Biochemist: What surface does this minibinder cover on its target, a MarR family winged helix-turn-helix transcriptional regulator from Liquorilactobacillus?

Target: MSVYTTNRYFHQLYAWILQADGLTYLQYMVLLNVERQPNCSLADICQTLGLDNNTLTPVTQKLLQKEWLIKERSTADRRRWILKLTPMAVERFGKLRGQVEKLQTRLIGNSTSEFEHILRQSHALNQRLEEVLQQGELDGKSEN

Starting binder: NRRRRRRAQLIARLFLSPLLELFEFARARKRADGDDDDDEESTPEIRRIIFEMAQSLYNILAQ

Predicted structure:
Amino acid sequence: MSVYTTNRYFHQLYAWILQADGLTYLQYMVLLNVERQPNCSLADICQTLGLDNNTLTPVTQKLLQKEWLIKERSTADRRRWILKLTPMAVERFGKLRGQVEKLQTRLIGNSTSEFEHILRQSHALNQRLEEVLQQGELDGKSEN
Amino acid sequence: NRRRRRRAQLIARLFLSPLLELFEFARARKRADGDDDDDEESTPEIRRIIFEMAQSLYNILAQ
């Protein structure tokens, strides 16, 4: 099972959970970070997620339009906008997180140590595959 | 190529977040059960592993 396929399955499962509220995964991540970072700006969320402003601006605008977020000017820097969850969003996000926790419980199973072991073994195999690809890439380039 | 690299970065980042959240949830659950013996020593290792897996996905997709 490749890292690529694992990524696809995670996003399919999140899409199923998020469908009831009409949210994308990226919208969910913005809401999560607003909840965790009181008085954060979009720039703060971009920094935390490692994504640029061009990626997150449309996501945030949609959340404002759907009334999951409100936007206020910072009193400390009037060029800066602060994001907050609406009262509706606080309630609905709490229920949504409950559904995500049910999924997470299923994925971890009965043992956190077993889950961590699986991650270590998958990583070790992935590293070996990358080493072979680097050697084969050099040999493959010679043939082409 | 620039478009492919941006897409790869987004996908790799979106992969990283579910794994980190899953790991943090697992550790919070273990603390609630009152058994947290070796968690603190393994936490930086597991986070590094998850980050490296996301970097690997980026490298695959950016090519």
């Amino acid at each position: 099972m490749s890292v690529y396929t694992t990524n696809r399955y995670f996003h399919q499962l999140y899409a199923w959970i998020l469908q009831a509220d009409g949210l994308t995964y990226l919208q969910y991540m913005v809401l999560l970070n607003v909840e965790r970072q009181p008085n954060c700006s979009l720039a703060d969320i971009c920094q935390t997620l490692g994504l640029d402003n061009n990626t997150l601006t449309p996501v945030t605008q949609k959340l404002l339009q759907k009334e999951w977020l409100i936007k206020e000017r910072s009193t400390a820097d009037r060029r800066r906008w602060i994001l907050k969850l609406t009262p509706m969003a606080v309630e609905r996000f709490g229920k949504l997180r409950g559904q995500v926790e049910k999924l997470q419980t299923r994925l971890i199973g009965n043992s956190t140590s077993e889950f961590e072991h699986i991650l270590r073994q998958s990583h070790a195999l992935n590293q070996r595959l990358e080493e072979v690809l680097q050697q084969g890439e050099l040999d493959g380039k010679s043939e082409n | 190529n620039r478009r492919r690299r941006r897409r790869a970065q987004l996908i790799a980042r979106l992969f990283l977040s579910p794994l980190l959240e899953l790991f943090e949830f697992a550790r919070a659950r273990k603390r609630a059960d009152g058994d947290d013996d070796d968690d603190e020593e393994s936490t930086p290792e597991i986070r590094r592993i998850i980050f490296e897996m996301a970097q690997s996905l980026y490298n695959i997709l950016a090519q």

Structural biologist: Mostly helices, plus a short loop. Every structure and binding effect here is computed rather than measured.

Biochemist: With the starting binder as the parent sequence, does L to R at position 57, in helix 2, hurt or help?

Structural biologist: L57 has no reliable contacts, since the parent sequence isn't confidently placed. The edit is predicted to hurt. The mutant's placement is also uncertain, leaving the cause unclear.

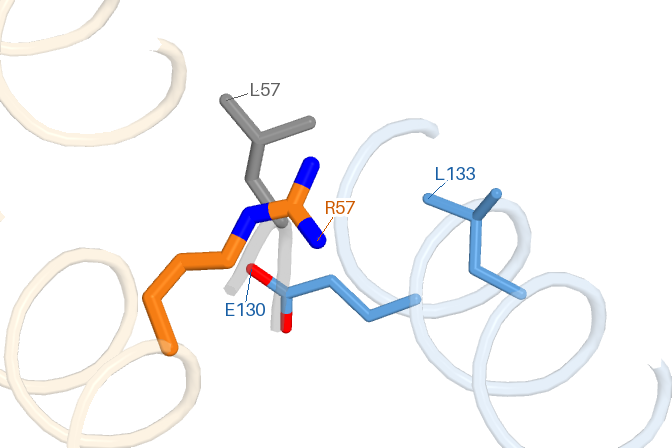
L to R at position 57 near target E130 and L133, with the old binder overlaid on the new pose (old side chain gray, new orange, target blue). Only one of the repeated predictions is pictured each time, with dashes for its possible hydrogen bonds; only those that persist from model to model count as bonds in the text.

Biochemist: In helix 1, L to N at position 22 with R to I at position 29: good idea or bad?

Structural biologist: Their original partners are unknown. Bad idea; predicted binding drops, with no dependable structure to explain it.

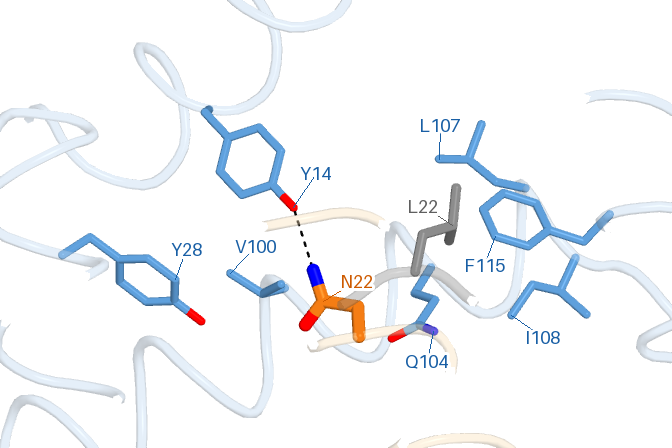
L to N at position 22, with target Q104, L107, I108 and F115.

Biochemist: Do R to K at position 6 and E to V at position 21 leave affinity intact?

Structural biologist: Both are in helix 1, with undetermined contacts. No, computed affinity drops, and the docking stays unresolved.

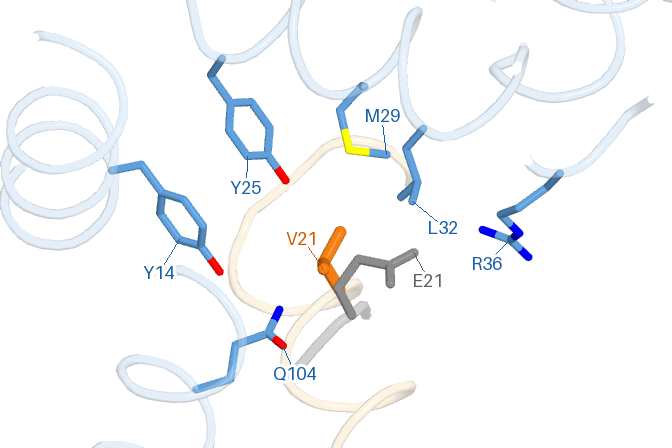
E to V at position 21, with target Y14, L32 and R36.

Biochemist: Do F to Y at position 25 and E to Y at position 52 help or hurt?

Structural biologist: That's one edit per helix, again without known partners. They're predicted to hurt, and no trustworthy pose shows why.

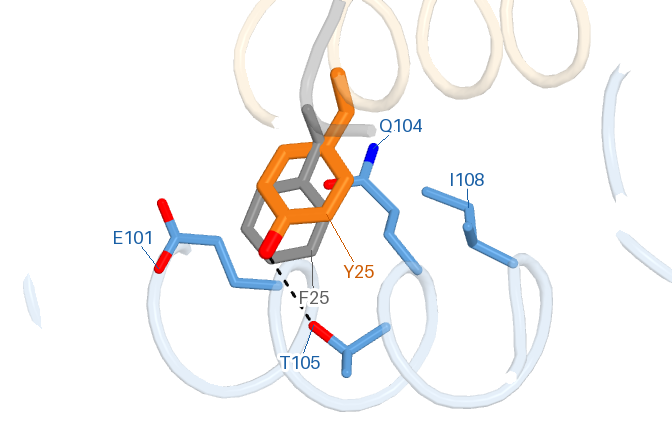
F to Y at position 25, with target E101, Q104, T105 and I108.

Biochemist: Is L to M at position 14 with R to L at position 29 a good idea?

Structural biologist: Neither helix 1 residue has established contacts. Good idea; predicted affinity rises, and this becomes the parent sequence. The binder now docks convincingly. M14 lies against target H11, Y25 and L26, with a backbone hydrogen bond to H11, while L29 only grazes target I108 and T112. This mutant alone can't apportion the credit.

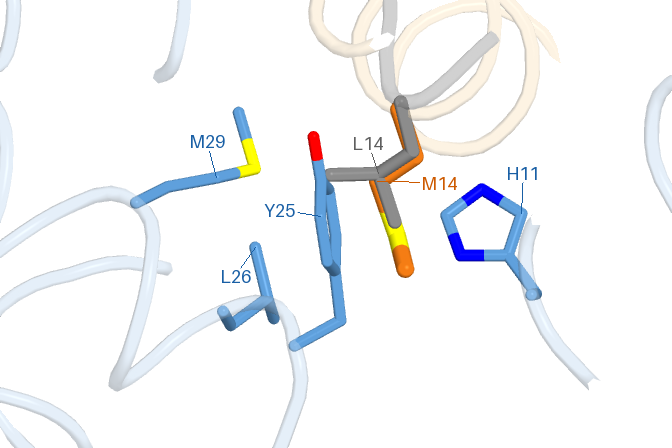
L to M at position 14, with target H11, Y25 and L26.

Biochemist: Is affinity intact after S to T at position 42 and I to T at position 60?

Structural biologist: In helix 2, S42 hydrogen-bonds to target E116, and I60 has no consistent partner. Yes, predicted affinity is about the same, so the parent sequence stays. T42 brushes target E116 and R120, and T60 meets target Y4, perhaps offsetting the lost bond.

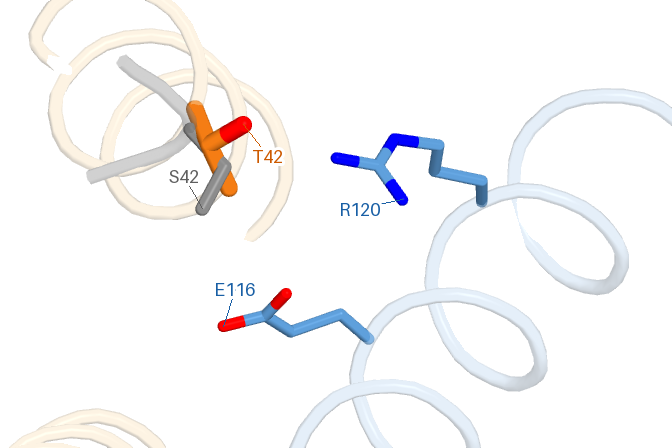
S to T at position 42, with target E116 and R120.

Biochemist: Do F to T at position 25 and I to V at position 46 hurt or help?

Structural biologist: F25 rests on target E101, Q104 and I108; I46, in helix 2, on target E116 and R120. They hurt predicted binding, and the placement becomes unreliable. Both side chains shrink, so either could cost packing.

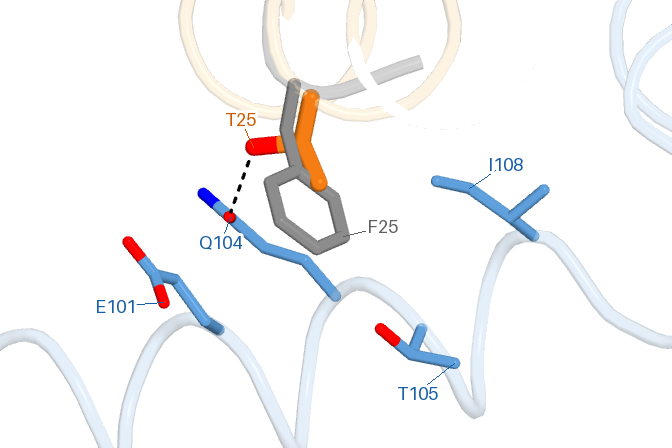
F to T at position 25, with target E101, Q104 and I108.

Biochemist: S to H at position 17: good idea or bad?

Structural biologist: S17, in helix 1, touches target Y25 and M29 and hydrogen-bonds to Y25. Good idea; modelled affinity rises, and the edit is kept. H17 has the same partners, though its ring may fill the space better. Elsewhere, binder L22 reaches target F10, and binder E21 trades hydrogen bonds to target Y14 and Y28 for a salt bridge with R36.

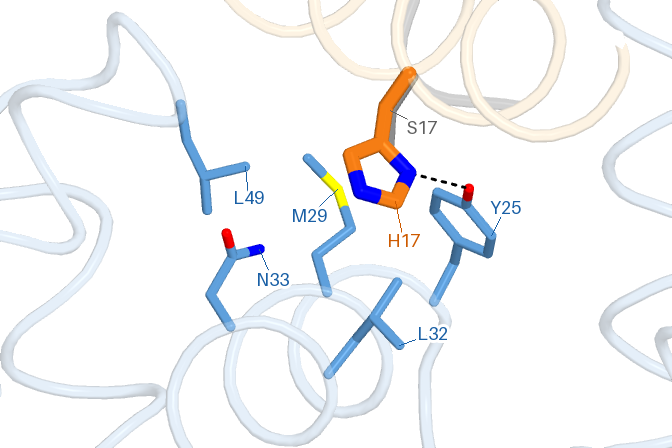
S to H at position 17, with target Y25, M29 and L49.

Biochemist: Does affinity survive F to S at position 15 with F to S at position 25?

Structural biologist: In helix 1, F15 covers target V3, T6 and N7, and F25 covers target E101, Q104, T105 and I108. No, predicted affinity falls sharply, and no clear pose remains. Small, polar serines probably can't replace those broad rings, though the two effects can't be separated.

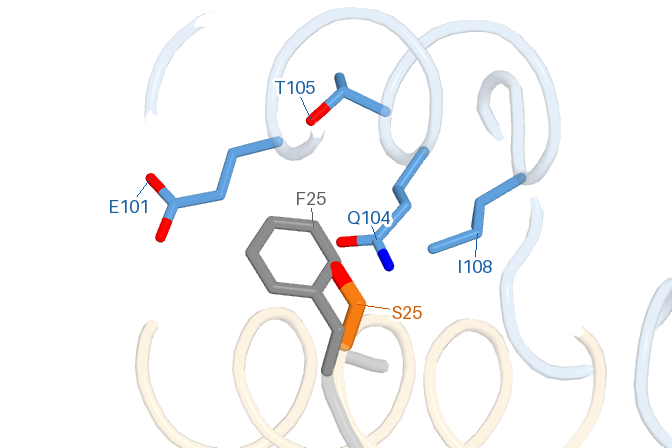
F to S at position 25, with target E101, Q104, T105 and I108.

Biochemist: Does reverting M to L at position 14 help or hurt?

Structural biologist: M14 sits against target H11, Y25 and L26. Reverting is predicted to hurt. L14 keeps H11 and Y25 but touches target M29 instead of L26. This isolates a contribution from methionine, whose flexible, unbranched chain may fit better.

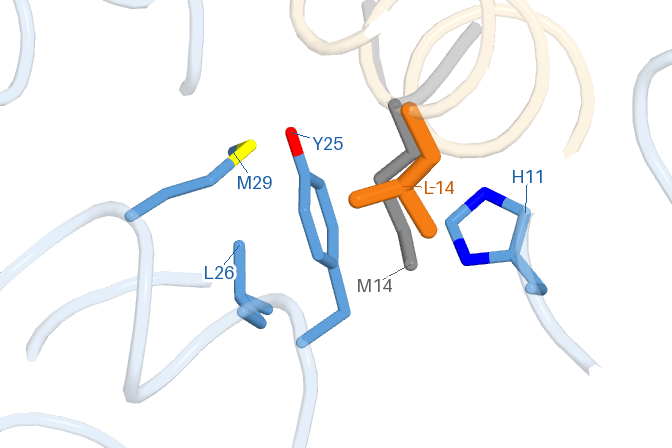
M to L at position 14, with target H11, Y25, L26 and M29.

Biochemist: Good or bad idea: L to D at position 57?

Structural biologist: L57 nestles against target V3, Y4 and N7. Bad idea; computed binding drops steeply, and the docking turns uncertain. Burying a charge against that largely nonpolar patch is probably costly.

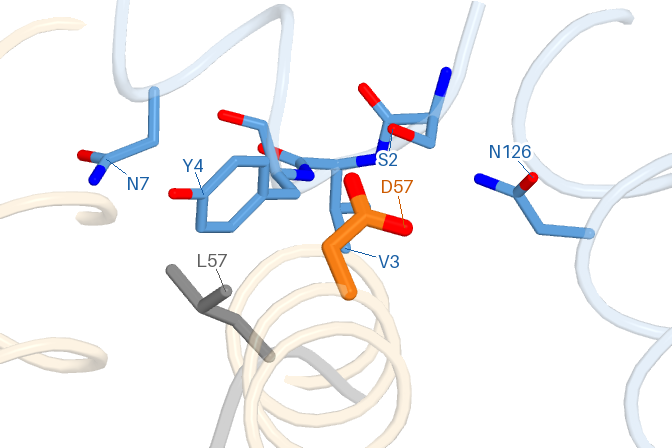
L to D at position 57, overlaid on the parent sequence's pose, with target V3, Y4 and N7.

Biochemist: Do M to V at position 14 and F to H at position 25 preserve affinity?

Structural biologist: M14 contacts target H11, Y25 and L26, and F25 the target patch around I108. No, predicted affinity is far lower, without a reliable placement. Shorter valine, more polar histidine, or both may weaken packing.

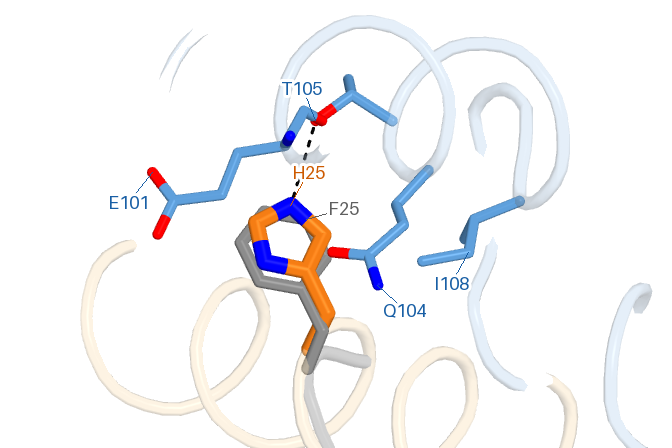
F to H at position 25, with target E101, Q104, T105 and I108.

Biochemist: Does L to H at position 57 hurt or help?

Structural biologist: L57 touches target V3, Y4 and N7. The edit is expected to hurt. H57 retains only V3. Like aspartate's larger penalty, this suggests the site prefers a nonpolar side chain.

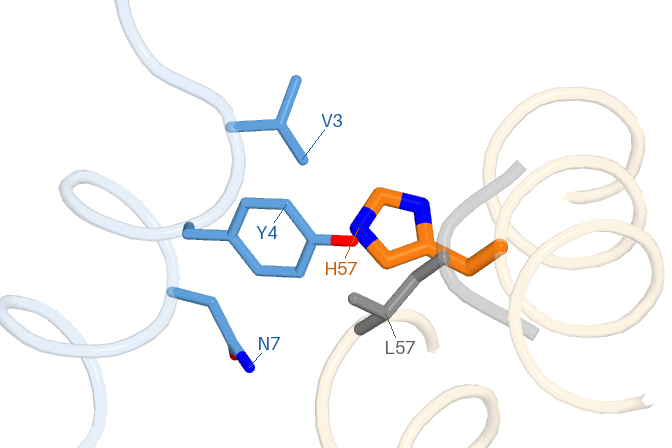
L to H at position 57, with target V3, Y4 and N7.

Biochemist: P to I at position 18: good idea or bad?

Structural biologist: P18, within helix 1, meets target F10, Y14 and Y25. Good idea; predicted affinity rises greatly, giving a new parent sequence. I18 keeps those partners and adds target H11. Binder F15 gains target F10, binder H17 switches its hydrogen bond from target Y25 to the L49 backbone, and binder M14 loses its backbone bond. Isoleucine probably fills this aromatic patch better, and removing proline may steady the helix.

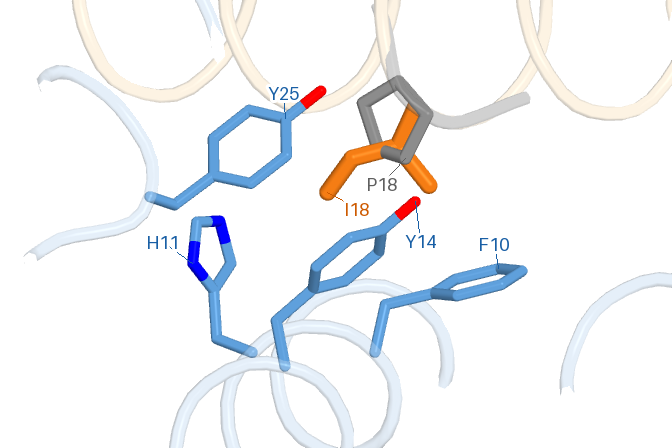
P to I at position 18, with target F10, H11, Y14 and Y25.

Biochemist: Does L to Q at position 22 leave affinity intact?

Structural biologist: L22 lies among target F10, Q104, L107, I108 and F115. Yes, modelled affinity is about level, and the parent sequence stands. Q22 loses F10 and I108 but hydrogen-bonds to the Q104 backbone, which may compensate.

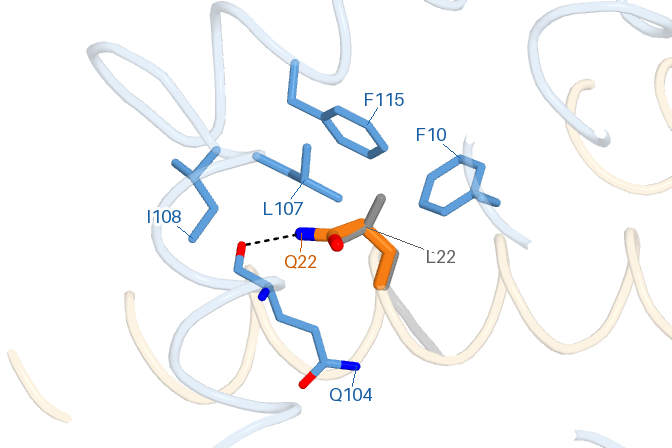
L to Q at position 22, with target F10, Q104, L107, I108 and F115.

Biochemist: Does H to Y at position 17 help or hurt?

Structural biologist: H17 touches target M29 and L49, bonding to the L49 backbone. Neither; predicted binding holds steady, so histidine stays. Y17 adds target L32 and hydrogen-bonds to target N33 instead. Either polar ring seems to suit.

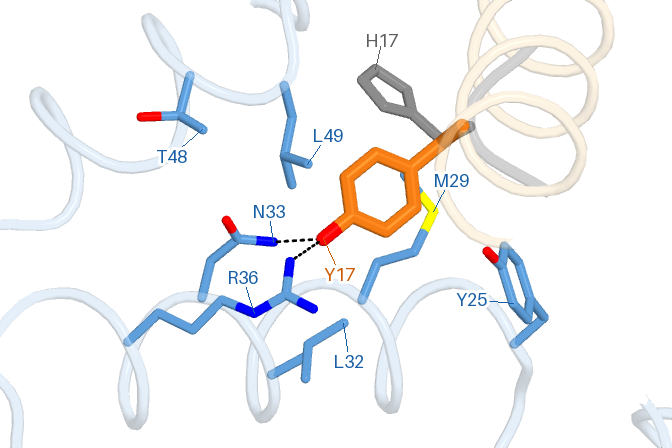
H to Y at position 17, with target M29, L32, N33 and L49.

Biochemist: Which design comes out best?

Structural biologist: The one carrying L to M at position 14, S to H at position 17, P to I at position 18 and R to L at position 29. Its predicted binding is far better than the starting binder's, with a confidently modelled interface.

Final binder: NRRRRRRAQLIARMFLHILLELFEFARALKRADGDDDDDEESTPEIRRIIFEMAQSLYNILAQ

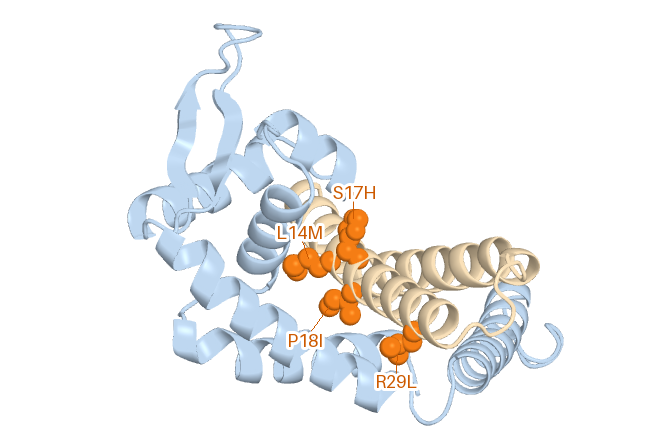
The whole final complex, target pale blue and binder pale orange, with side chains that differ from the start as orange spheres.

Biochemist: So what does this target want from a binder?

Structural biologist: The predictions favor a largely hydrophobic face on helix 1: methionine at 14, isoleucine at 18 against the target's aromatic residues, and a hydrogen-bonding ring at 17. They support keeping F15 and F25, though that evidence comes only from paired edits, while position 22 accepts leucine or glutamine. On helix 2, they favor leucine at 57 against target V3, Y4 and N7. They disfavor proline at 18, aspartate or histidine at 57 and, less certainly, smaller or more polar replacements for those phenylalanines.